Q: The target is the PCI domain of Drosophila melanogaster PCI domain-containing protein 2 homolog.

Target sequence: ITYKYFVGRRAMFDSNYQAAVQYLSYAFSNCPDRFASNKRLILIYLVPVKMLLGYLPSKSLLQRYDLLLFLDLAMAMKAGNVNRFDEIVRDQELVLIRSGIYLLVEKLKFLVYRNLFKKVFVIRKSHQLDMGDFLSALHFVGLTDVSLDETHCIVANLIYDGKIKGYISHAHNKLVVSKQNP

Starting minibinder: SARRMRRIAKELARLVIEAIDAEEEESKKEEKKKDKKIARALVAIDDDGEETEDELKEKIFSLQLFAVIRLGPPIGNAIIKKTNAKLAALQ

A: All structures and outcomes here are computed predictions, untested by experiment.

Q: With the starting binder as the template, where does a design with K34E, G49D and F61R rank?

A: Below the template in predicted binding. On binder helix 3, F61 rests against target A79, N81, F140 and V141. Arginine keeps only F140, and binder D54 loses target M75. Positions 34 and 49 make little or no contact, so losing the ring from a largely hydrophobic patch is the likeliest cause.

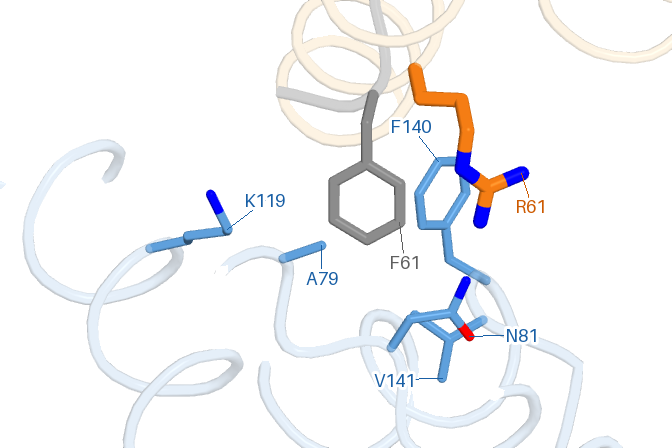
F61R near target A79, N81, F140 and V141, with the old side chain gray, the new one orange and target residues blue. These views use one predicted model apiece and draw its polar contacts as dashes; a bond that most other predictions lack is treated as absent in the text.

Q: Do L65M, F66L and I69W hurt binding?

A: Yes, predicted binding falls sharply. These helix 3 residues all meet target I123 in the template, with L65 also against target K119, A137 and F140. The new design cannot be placed reliably. Tryptophan may be too bulky, but no mutation is isolated.

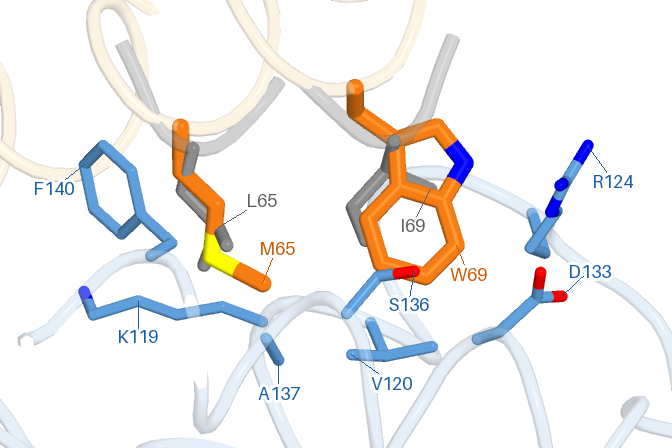
I69W and L65M near target K119, V120, R124 and F140.

Q: What is the net effect of F61N and I80M?

A: A net predicted loss. Methionine on binder helix 4 preserves I80's contact with target F140. The small, polar asparagine also touches F140 but gives up target A79, N81 and V141, which again suggests the ring matters.

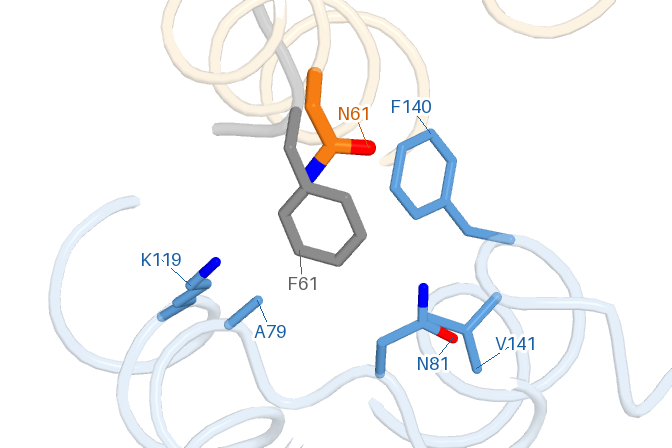
F61N near target A79, N81, F140 and V141.

Q: How does a design with D54V, F61K and I69Y rank?

A: Far below the template, with no dependable predicted placement. Binder D54 originally meets target M75, and I69 fits against target V120, I123, R124 and D133. Tyrosine might crowd that spot, while lysine brings charge to F61's hydrophobic patch.

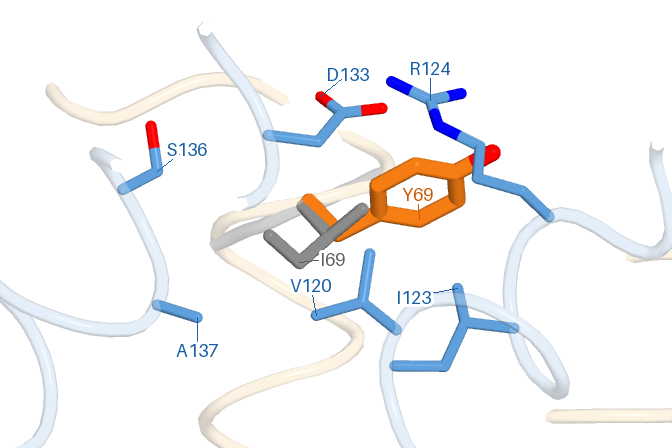
I69Y laid onto the template's pose, near target V120, I123, R124 and D133.

Q: Do F61R and F66M hurt binding?

A: Yes, they are predicted to. Methionine still meets target I123. Arginine hydrogen-bonds to the backbone of target A79, but loses most of the ring's packing and sits near the positive target K119. Those costs probably outweigh the new bond.

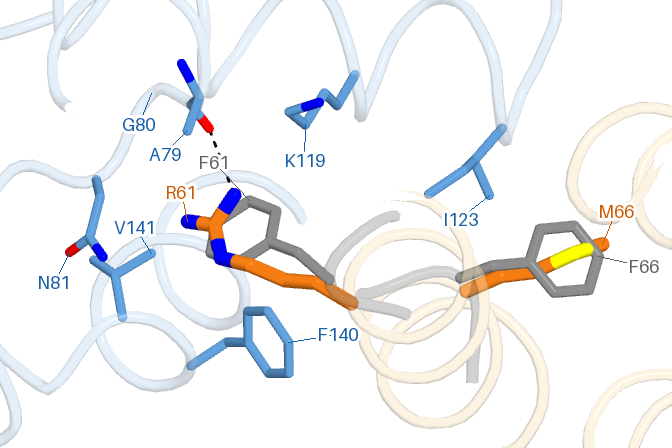
F61R and F66M near target A79, K119, I123 and F140.

Q: What is the net effect of K34I, L65Y and F66V?

A: A large predicted loss, and the binder's position becomes uncertain. Binder K34 has no stable contact to lose, so suspicion falls on helix 3: tyrosine may overfill leucine's space, and valine may fall short of target I123.

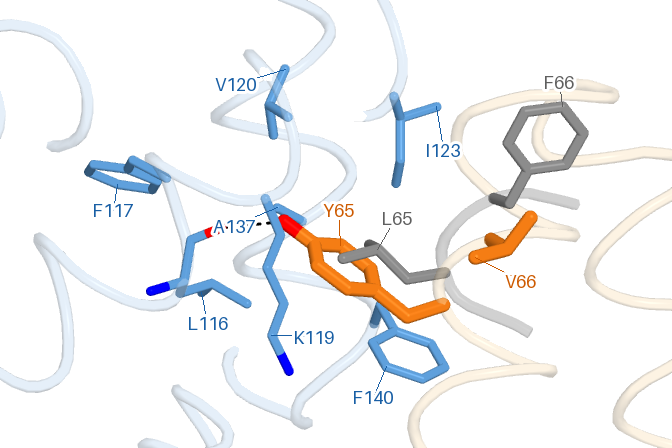
L65Y and F66V near target K119, I123, A137 and F140.

Q: Where do F61V and L65Y put the design?

A: Far below the template in predicted binding, with no reliable arrangement to inspect. Both original side chains lie against target F140, so shrinking one and enlarging the other plausibly spoils their shared fit.

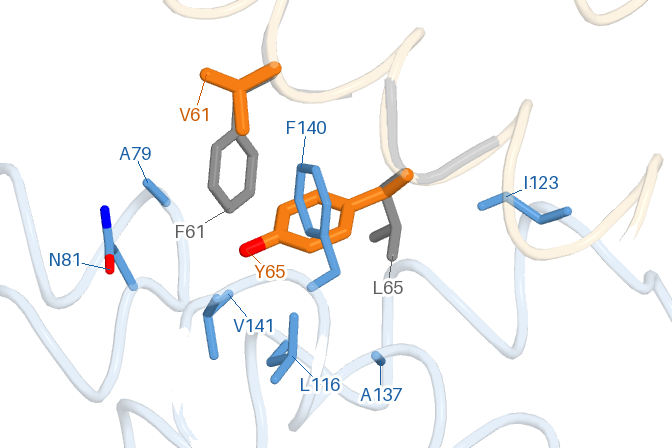
L65Y and F61V laid onto the template's pose, near target A79, I123, F140 and V141.

Q: Do F61Y, L65Y and I80V hurt binding?

A: Yes, severely, according to the prediction. All three alter residues touching target F140, and no trustworthy complex emerges. Every design containing L65Y has fared this way, which implicates it, although it never appears alone.

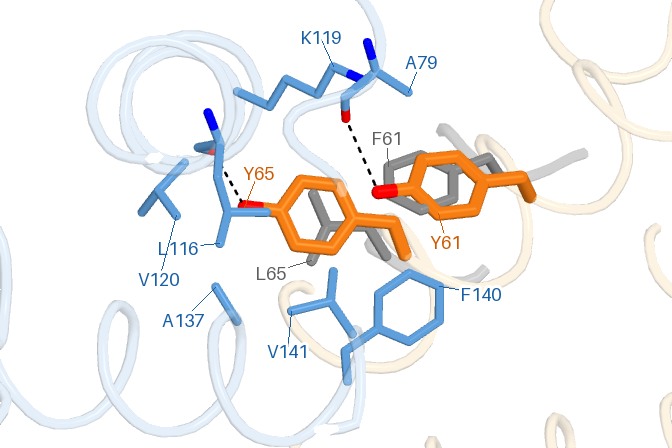
L65Y and F61Y near target A79, L116, A137 and F140.

Q: What is the net effect of E58G and F66D?

A: A net loss in modelled binding. Binder E58's faint contact with target K78 disappears, while aspartate at 66 still reaches target I123. A carboxylate is probably a poor partner for that hydrophobic residue, and glycine may loosen helix 3.

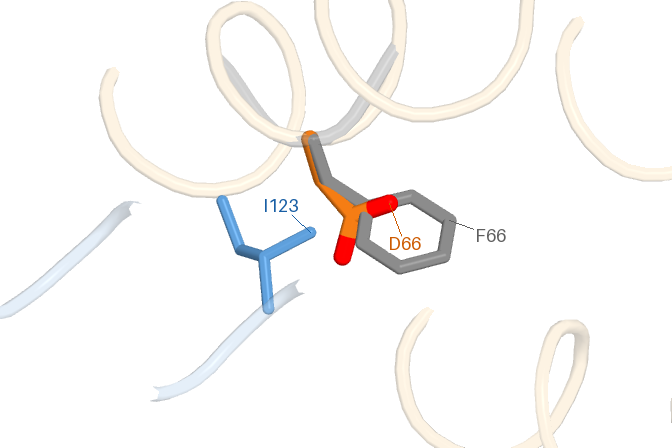
F66D beside target I123.

Q: How does a design with D54Y, S62D and K82E rank?

A: Above the template in predicted binding, so all three mutations carry forward. On helix 3, tyrosine extends the contact at 54 from target M75 to L71 as well. Where serine only grazed target K119, D62 forms a salt bridge. Position 82 stays off the interface, so added packing and charge pairing are the likely contributors, in unknown proportions.

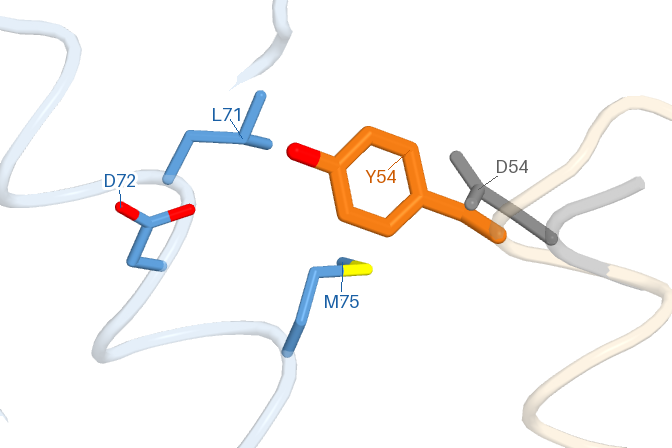
D54Y near target L71, D72 and M75.

Q: Do E58W, F61K and V68W hurt this new template?

A: Yes, expected binding drops greatly, leaving no credible placement. The mutations remove binder E58's salt bridge to target K78 and the F61 ring, and add bulk where V68 only brushed target F140. Any of these could contribute.

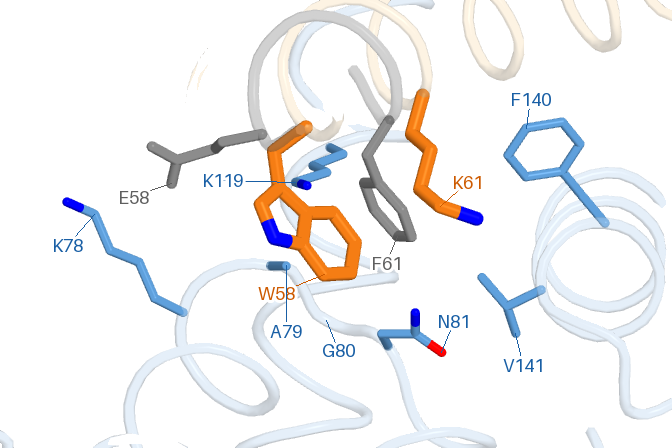
F61K and E58W near target K78, A79, F140 and V141.

Q: What is the net effect of E25D and D35V?

A: A large predicted gain, and this design becomes the template. Neither binder position, 25 in a loop or 35 on helix 2, holds a target contact before or after. Elsewhere, binder E58 shifts its packing from target K78 to A79 and gains a salt bridge to target K119, while binder F61 reaches target L116. The contacts do not explain how the mutations bring this about.

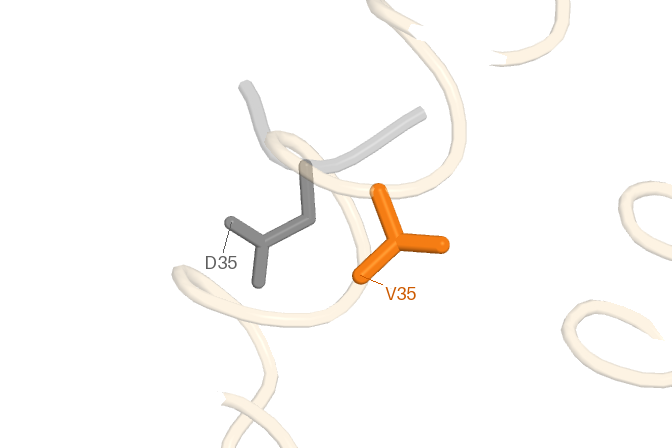
D35V, with the old binder laid onto the new pose and no target residue close enough to draw.

Q: Where does a design with L65F and I69K rank?

A: Far below the template, with its predicted placement unresolved. Phenylalanine may be too large for leucine's space by target A137 and F140, and lysine replaces a compact hydrophobic group with positive charge near target R124.

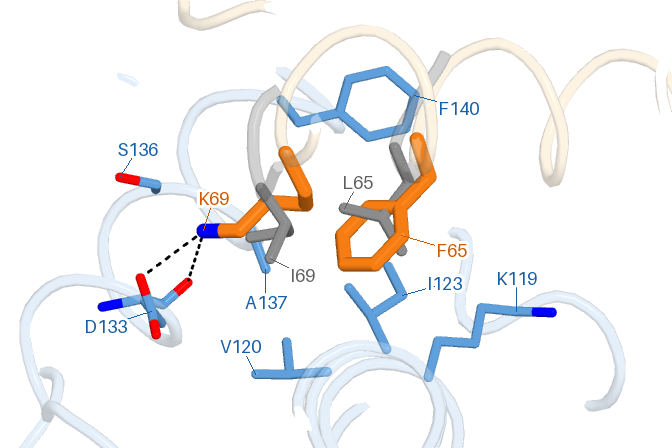
I69K and L65F near target I123, D133, A137 and F140.

Q: Do Y54I, F66W and I69M hurt binding?

A: Yes, the predicted loss is large. In the template, binder Y54 touches target L71 and M75 and hydrogen-bonds to D72; isoleucine keeps only M75. Tryptophan still meets target I123, and methionine trades packing against target R124 and D133 for V120, S136 and A137. Binder E58 and F61 also lose their recently gained contacts, so the blame may be shared.

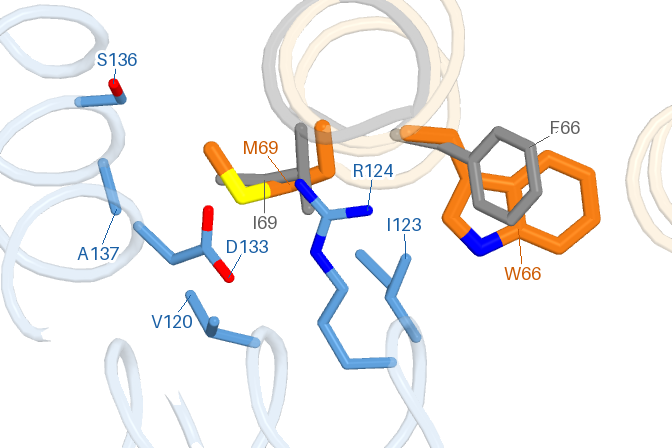
I69M and F66W near target V120, I123, R124 and A137.

Q: What is the net effect of V35A and I45E?

A: A net predicted loss. Neither position 35 nor loop position 45 engages the target in either design, yet binder Y54 loses target L71 and D72, and binder E58 loses target A79. The effect looks indirect, and its cause is unclear.

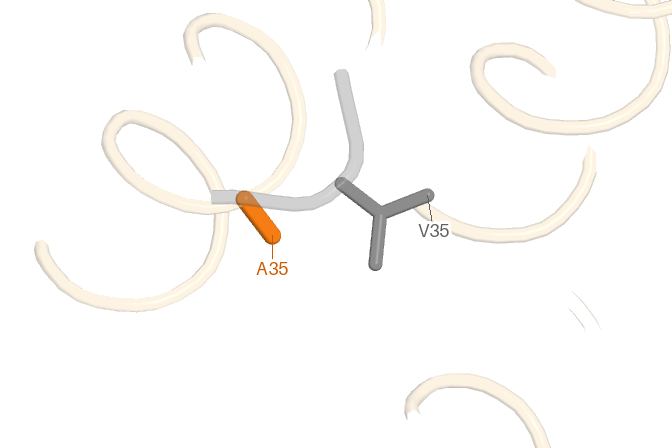
V35A, with the old binder laid onto the new pose and no target residue near enough to show.

Q: How does a design with G49D, Y54D and N77Y rank?

A: Far below the template in predicted binding. Aspartate at 54 keeps target M75 but loses L71 and the bond to D72, whose negative charge may repel it. Binder E58's bridge to target K119 also goes. Loop position 49 remains out of contact, and Y77 on helix 4 merely skims target S136, H139 and F140.

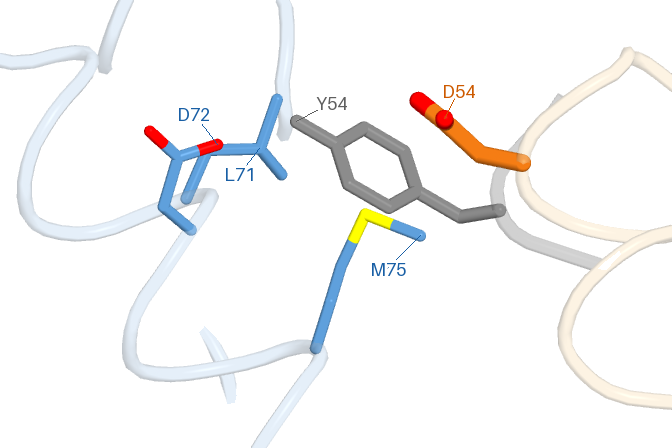
Y54D near target L71, D72 and M75.

Q: Do D25E, Y54D and R70A hurt binding?

A: Yes, by a wide predicted margin. Position 54 again retains only target M75. On helix 3, R70 lies against target I123 and hydrogen-bonds to its backbone, whereas alanine does neither. Position 25 stays clear of the target, and a new salt bridge from binder E31 to target R124 apparently cannot compensate.

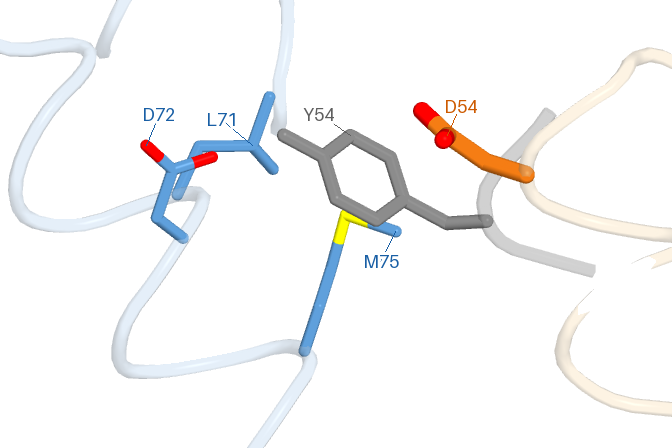
Y54D beside target L71, D72 and M75.

Q: Which design is best overall?

A: The one carrying E25D, D35V, D54Y, S62D and K82E. It is predicted to bind far better than the start, with a confidently modelled interface.

Its sequence: SARRMRRIAKELARLVIEAIDAEEDESKKEEKKKVKKIARALVAIDDDGEETEYELKEKIFDLQLFAVIRLGPPIGNAIIKETNAKLAALQ

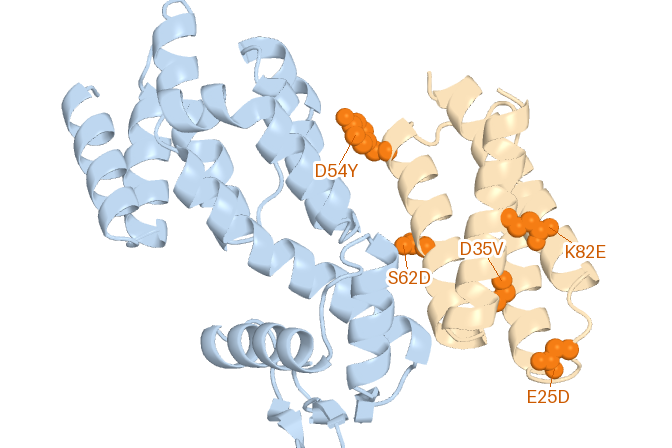
The final complex, with the target pale blue, the binder pale orange and side chains that differ from the start as orange spheres.

Q: What does this target want from a binder?

A: The predictions favor a closely fitted hydrophobic face on helix 3. That means phenylalanine at 61 against target L116, F140 and V141, leucine at 65 against target I123, A137 and F140, and binder F66 and I69 around target I123. Binder Q64 and I80 also cover target F140.

Around that core, they favor tyrosine at 54 for target L71, D72 and M75, acidic residues at 58 and 62 for target K78 and K119, and arginine at 70 for the backbone of target I123. Binder D25 and V35 are worth keeping together, though their benefit is unexplained.

They disfavor charged or small residues at 61, aromatic bulk at 65 or 69, aspartate at 66 and losing the ring at 54. Each of these lessons is an inference, because every design changes several residues at once.